# Editing a minibinder against a RelE/ParE family toxin

The binder covers a patch of β-strands and neighboring loops and helices on a type II toxin-antitoxin system RelE/ParE family toxin from Streptomycetaceae. This surface offers aromatic side chains for packing, backbone groups for hydrogen bonding and acidic residues to one side.

Target sequence: MHVFLSDAAEEALAALRPDELDVVEKLVGRLAAHPRLGIPVPGGAVPGVDDYTAPSAPSAGGKRRVSLVYRVNDGAGAVFVTWIVAGP

Starting binder, 92 residues: MSEETKEKVEKMSLEEQIKVVRELLDIFDEVEDALKKGKNSPNALKFAEYSELIYYMRSVYLGDPYKPPGSLKRFRRKTKKLLKKLEEELAQ

At the start, the binder's Phe47, Leu72 and Phe75 gather around target Phe4, while its second helix lies against target Phe80. The binder loop that includes positions 66 to 71 runs along the target strand from His2 to Leu5. Below, target residues are labeled as such, and all others belong to the binder.

All structures and binding effects here are predicted by computation, with no experimental measurement behind them. Each variant is made from and compared with the parent, the best design so far.

## Variant 1

With glycine in place of Pro69 and isoleucine in place of Leu72, the design ranks better. Proline rested against target Leu5 and Val28; glycine, which has the backbone NH that proline lacks, instead hydrogen-bonds to the backbone of target Val3. Ile72 still touches target Phe4 and Phe80 and adds a backbone bond to target Leu5. A salt bridge from Lys73 to target Asp7 replaces one from Arg74 to target Glu10. Better backbone pairing may explain the gain, and both edits carry forward.

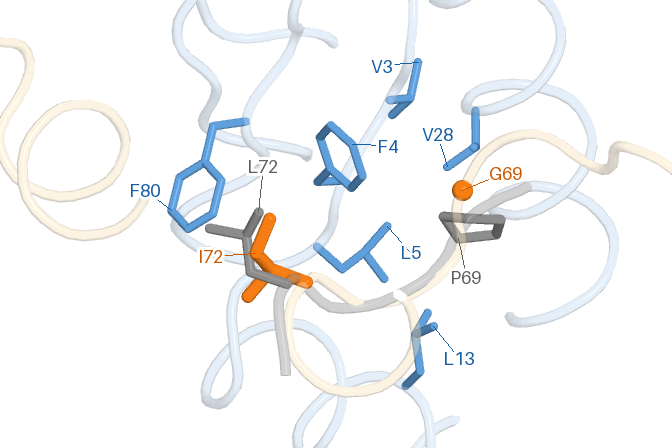
Isoleucine in place of Leu72 and glycine in place of Pro69 near target Val3, Phe4, Leu5 and Phe80, with old side chains gray, new ones orange and target residues blue. The close-ups each come from a single predicted structure, whose polar contacts are dashed; the description keeps to bonds found in a majority of the models.

## Variant 2

Isoleucine in place of Pro68 and tyrosine in place of Gly70 have a strongly negative predicted effect. Ile68 extends proline's contact with target Ala32 to target Val3, Val28 and Gly29, and Tyr70 keeps the backbone bond to target Leu5. Target His2 loses its packing with Tyr66 but gains a bond from Ser51. These contacts do not explain so large a drop.

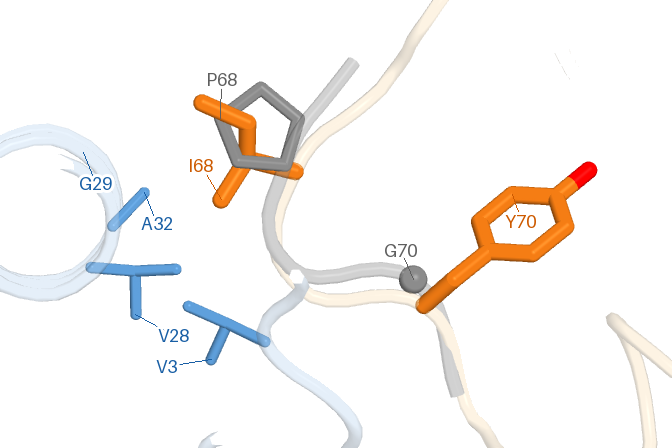
Isoleucine in place of Pro68 and tyrosine in place of Gly70, with target Val3, Val28, Gly29 and Ala32.

## Variant 3

This variant has alanine in place of Tyr66 and arginine in place of Phe75, and it ranks far worse. In the parent, the two rings meet target His2 and Phe4, respectively. The edited binder cannot be placed reliably, perhaps because it gives up both rings and brings a charge to a nonpolar cluster.

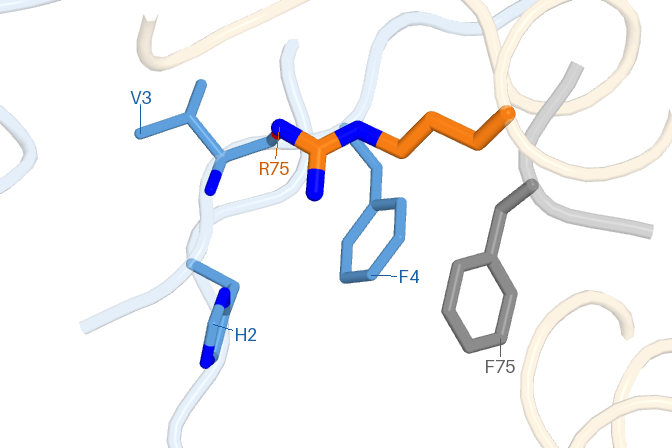
Arginine in place of Phe75, with target His2, Val3 and Phe4.

## Variant 4

Threonine in place of Lys39, combined with methionine in place of Phe47, is computed to be highly unfavorable. Lys39 made a backbone hydrogen bond to target Asn73, and Phe47 leaned on target Phe4. No dependable binding geometry emerges, so lost aromatic packing is only a possible cause.

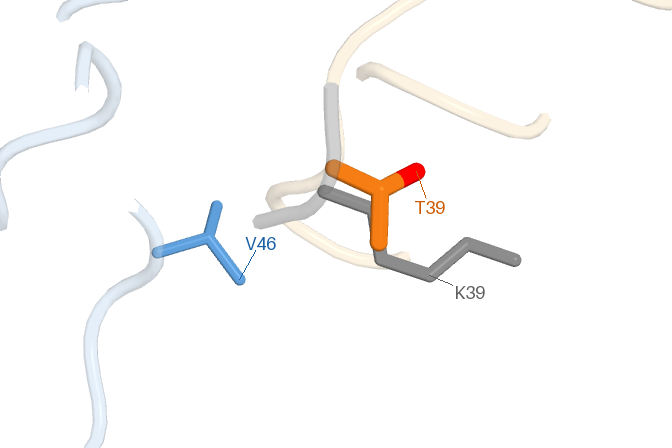
Threonine in place of Lys39, with target Val46.

## Variant 5

A much weaker binder is expected with isoleucine in place of Asn40 and tyrosine in place of Phe47. The new contacts are uncertain. Isoleucine's side chain cannot reproduce asparagine's hydrogen bond to the backbone of target Pro47, and tyrosine adds a hydroxyl to a ring that touched target Phe4. Either could be costly.

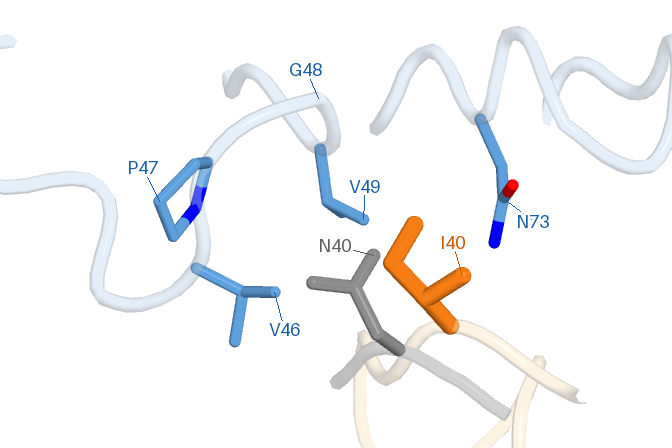
Isoleucine in place of Asn40, with target Pro47, Val49 and Asn73.

## Variant 6

Arginine in place of Tyr55 and phenylalanine in place of Ser71 give a design that ranks worse. Arg55 keeps contact with target His2 and adds a hydrogen bond, while Phe71 lies against target Leu5, Glu10 and Leu13, in an area serine only grazed. However, target His2 loses its bond from Glu52 and its packing with Tyr66, and the backbone bond to target Val3 moves from Gly69 to Gly70. The loop may be shifting at a cost.

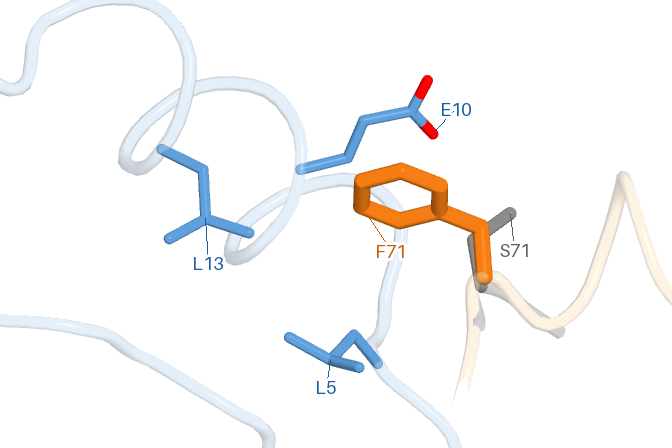
Phenylalanine in place of Ser71, with target Leu5, Glu10 and Leu13.

## Variant 7

For isoleucine in place of Leu35 and arginine in place of Lys73, the predicted effect is negative. Position 35 trades target Asn73 for target Ala76. Arg73 keeps the salt bridge to target Asp7, and both it and Arg74 now pair with target Glu10. These charge pairs apparently fail to offset other changes, including hydrogen bonds lost from Asn40, Glu52 and Ile72.

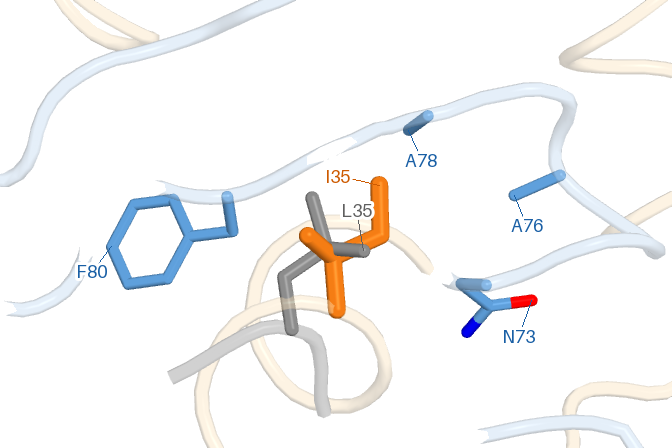
Isoleucine in place of Leu35, with target Asn73, Ala76, Ala78 and Phe80.

## Variant 8

Leucine in place of Ile72 ranks better, and this variant becomes the parent. Both isomers touch target Phe4 and Phe80. Pro68 gains contact with target Val28, though the backbone bond from position 72 and the Lys73 salt bridge are among the losses. Leucine branches farther from the backbone and may better suit this helix and the neighboring rings. Only Gly69 now differs from the start, so the glycine accounts for the gain in variant 1.

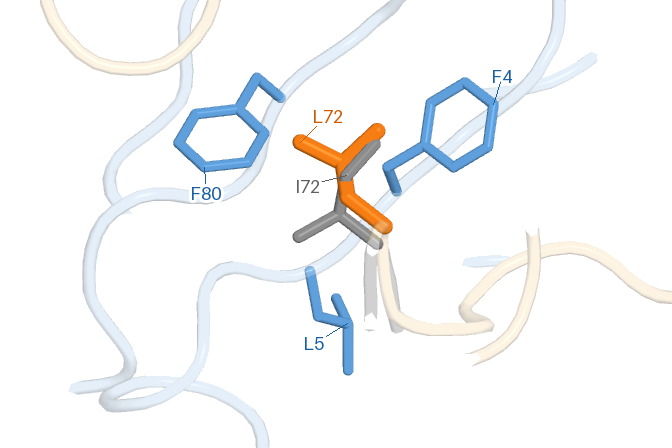
Leucine in place of Ile72, with target Phe4, Leu5 and Phe80.

## Variant 9

Histidine in place of Ala44 and aspartate in place of Tyr66 are computed to be very unfavorable. His44 keeps alanine's contacts with target Gly75 and Ala76. Asp66 makes no lasting contact, whereas tyrosine touched target His2 and bonded to the backbone of target Val3. Pro68 also leaves target Val3 and Ala32, suggesting a loosened loop.

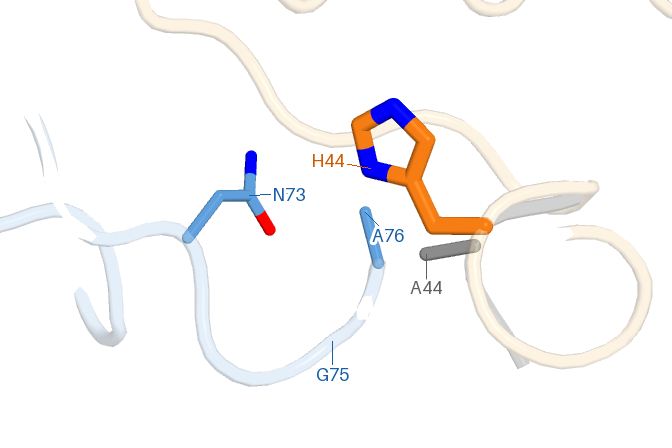
Histidine in place of Ala44, with target Asn73, Gly75 and Ala76.

## Variant 10

With isoleucine in place of Tyr66 and valine in place of Leu72, the design ranks far worse. The modelled complex is too uncertain to read. Isoleucine lacks the ring that met target His2, and valine may be too short to reach target Phe4 and Phe80 as leucine did.

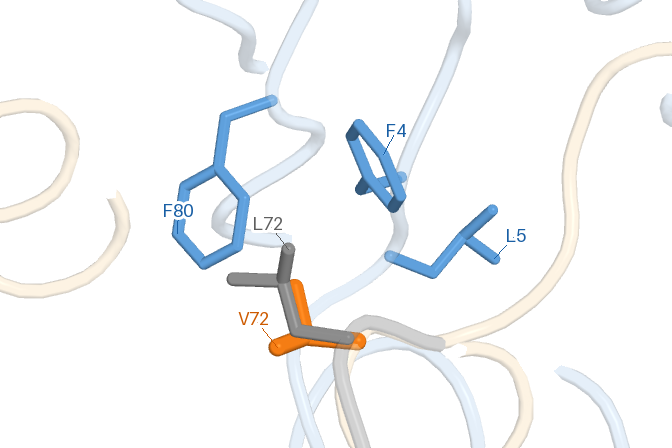
Valine in place of Leu72, with target Phe4, Leu5 and Phe80.

## Variant 11

Tryptophan in place of Leu35 and threonine in place of Leu45 have a large negative predicted effect. Leu35 nestled against target Asn73 and Ala78, while Leu45 only skimmed target Gly75. The bulky indole may not fit, but there is no trustworthy structure to confirm this.

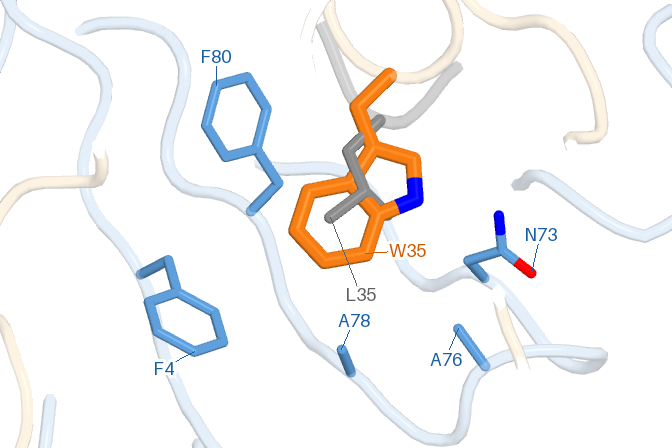
Tryptophan in place of Leu35, with target Asn73, Ala78 and Phe80.

## Variant 12

The variant with aspartate in place of Ser71 and tryptophan in place of Phe75 is expected to be a far weaker binder. Its position on the target is unresolved. Ser71 sat near target Glu10, which could repel an aspartate, and tryptophan could crowd the spot where Phe75 met target Phe4.

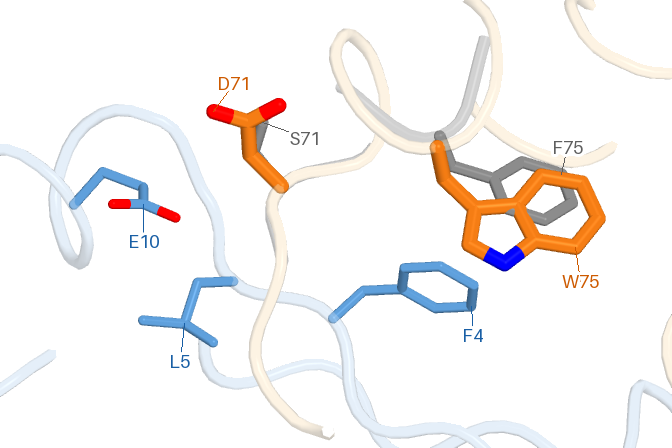
Aspartate in place of Ser71 and tryptophan in place of Phe75, with target Phe4, Leu5 and Glu10.

## Variant 13

Phenylalanine in place of Pro68, together with glutamate in place of Leu72, ranks much worse. No convincing complex is predicted. Compact proline fitted against target Val3, Val28, Gly29 and Ala32, where a large ring may lack room. Burying a carboxylate in leucine's place beside target Phe4 and Phe80 is also likely to be costly.

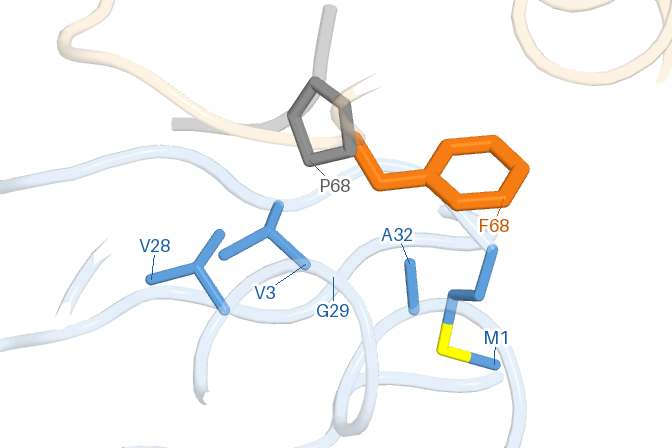
Phenylalanine in place of Pro68, with target Val3, Val28, Gly29 and Ala32.

## Variant 14

Isoleucine in place of Gly70 and arginine in place of Lys73 leave the ranking essentially unchanged. Ile70 keeps the backbone bond to target Leu5 and adds packing against target Phe4. Arg73 forms salt bridges with target Asp7 and Glu10, which lysine hardly reached. Losses elsewhere, including Tyr66's bond to target Val3, may cancel these gains. Neither edit is kept.

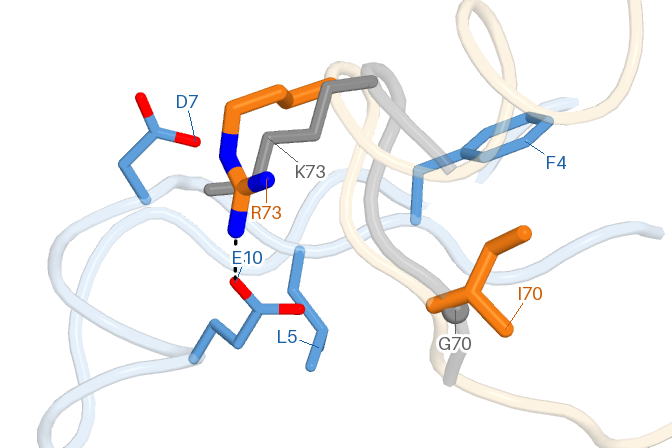
Isoleucine in place of Gly70 and arginine in place of Lys73, with target Phe4, Leu5, Asp7 and Glu10.

## Variant 15

Glutamate in place of Ala44 and glutamine in place of Tyr55 are computed to be unfavorable. Both positions keep their partners, target Gly75 and Ala76 for the first and target His2 for the second, so the contacts explain little. Glutamate may be harder to strip of water than alanine, or glutamine may cover histidine less well than a ring does.

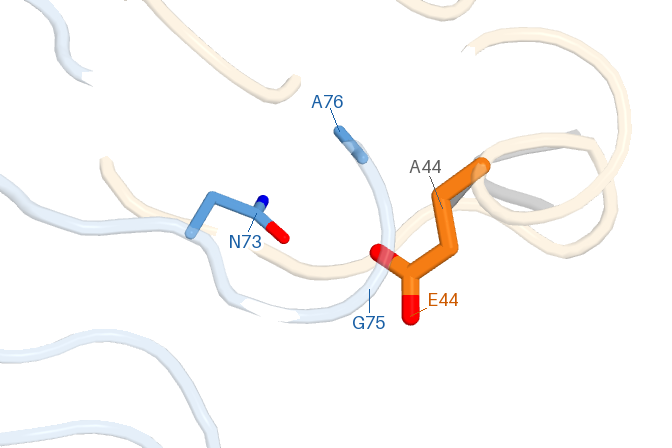
Glutamate in place of Ala44, with target Asn73, Gly75 and Ala76.

## Variant 16

With threonine in place of Lys39 and histidine in place of Ala48, the predicted effect is about neutral, and the parent stays. Thr39 preserves the backbone bond to target Asn73, and His48 extends alanine's contact with target Ala76 to target Gly77. Threonine's tolerance here points to Met47 as the likelier problem in variant 4.

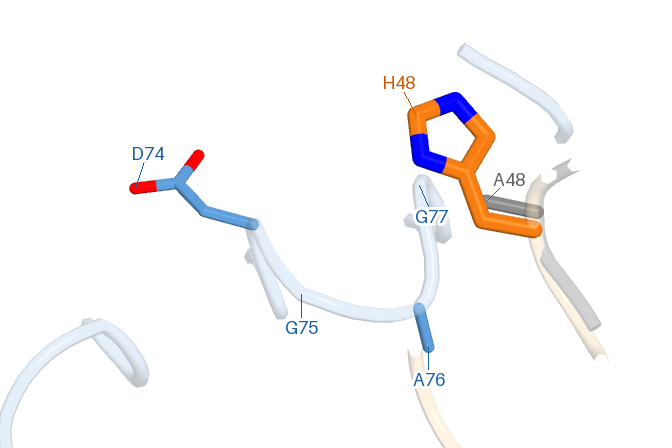
Histidine in place of Ala48, with target Ala76 and Gly77.

## Variant 17

Methionine in place of Ala44 and isoleucine in place of Leu72 yield a design that ranks far worse. Both retain their packing partners, and Ile72 regains its backbone bond to target Leu5, but Pro68 loses target Val28 and Gly29. Variant 8 already favors leucine at position 72, and a long side chain at position 44 may add to the penalty.

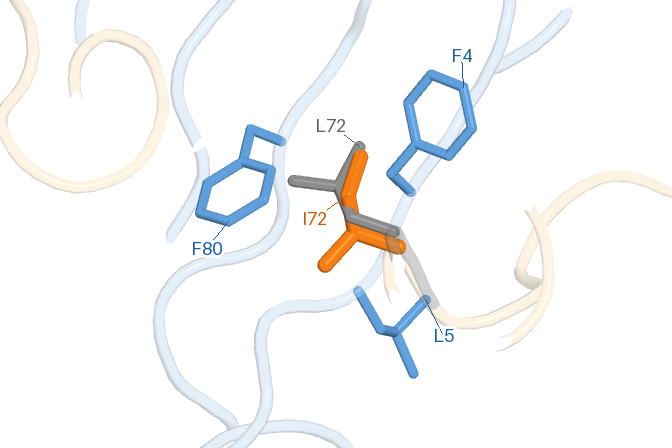
Isoleucine in place of Leu72, with target Phe4, Leu5 and Phe80.

## Variant 18

Phenylalanine in place of Leu35 and leucine in place of Gly69 are expected to make a much weaker binder. Phe35 broadens its reach to target Arg71, Ala76 and Phe80. Leu69 touches target Leu5, Leu13 and Val28 but gives up glycine's backbone bond to target Val3, which also loses its contacts with Tyr66 and Pro68. Disturbed pairing along the strand plausibly outweighs the added packing.

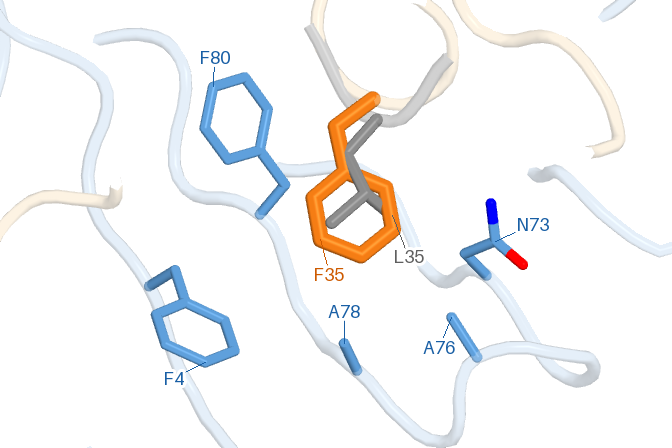
Phenylalanine in place of Leu35, with target Asn73, Ala76, Ala78 and Phe80.

## Variant 19

Tryptophan in place of Phe47 and isoleucine in place of Gly70 have a positive predicted effect, and both carry forward. Trp47 keeps the contact with target Phe4 and also reaches target Ala76. Ile70 retains the backbone bond to target Leu5, adds one to target Val3 and lies against target Phe4, although Tyr66 loses its bond to target Val3. Fuller enclosure of target Phe4 may explain the gain, but neither edit is tested alone.

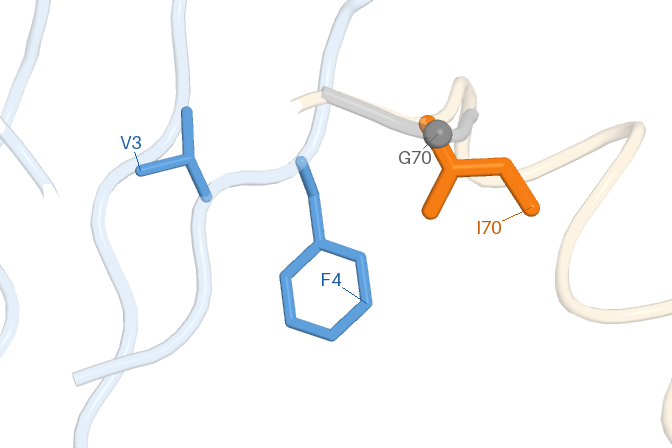
Isoleucine in place of Gly70, with target Val3 and Phe4.

## What the target wants from a binder

Variant 19 is the best design overall. It differs from the start at Trp47, Gly69 and Ile70, ranks far better than it, and has a confidently predicted interface.

Final sequence: MSEETKEKVEKMSLEEQIKVVRELLDIFDEVEDALKKGKNSPNALKWAEYSELIYYMRSVYLGDPYKPGISLKRFRRKTKKLLKKLEEELAQ

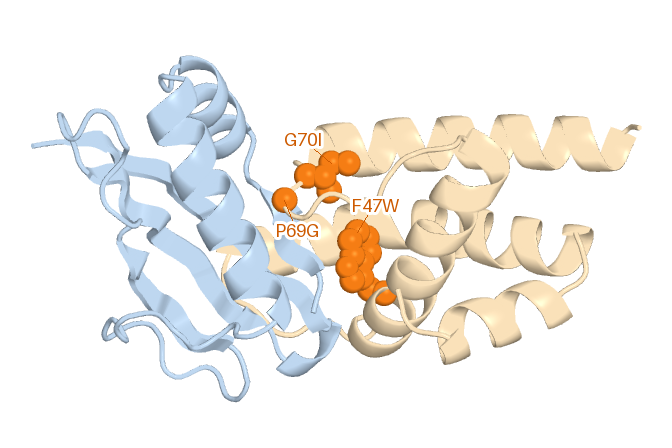
The whole final complex, with the target pale blue, the binder pale orange and side chains that differ from the start as orange spheres.

The predictions favor a nonpolar enclosure for target Phe4, built from Trp47, Ile70, Leu72 and Phe75. Shape matters as well as hydrophobicity, since leucine outranks its isomer at position 72. They also favor a loop that pairs backbone to backbone with target Val3 and Leu5, with glycine at position 69 and compact Pro68 against target Val28 and Gly29.

Around this center, the preferred design keeps a medium aliphatic side chain at position 35 beside target Phe80 and a small one at position 44 against target Gly75 and Ala76. Aromatic Tyr55 and polar Glu52 meet target His2, while Lys36, Lys39, Asn40 and Ser71 supply further hydrogen bonds. Tyr66 seems worth keeping although it is not among the final contacts, because every variant replacing it ranks far worse.

The cautions come from paired edits, so they are less certain for any one position. The predictions disfavor charges at positions 72 and 75, extra bulk at positions 35, 44, 68, 69 and 71, and added packing that costs backbone pairing. Extra salt bridges to target Asp7 and Glu10 bring no consistent predicted benefit.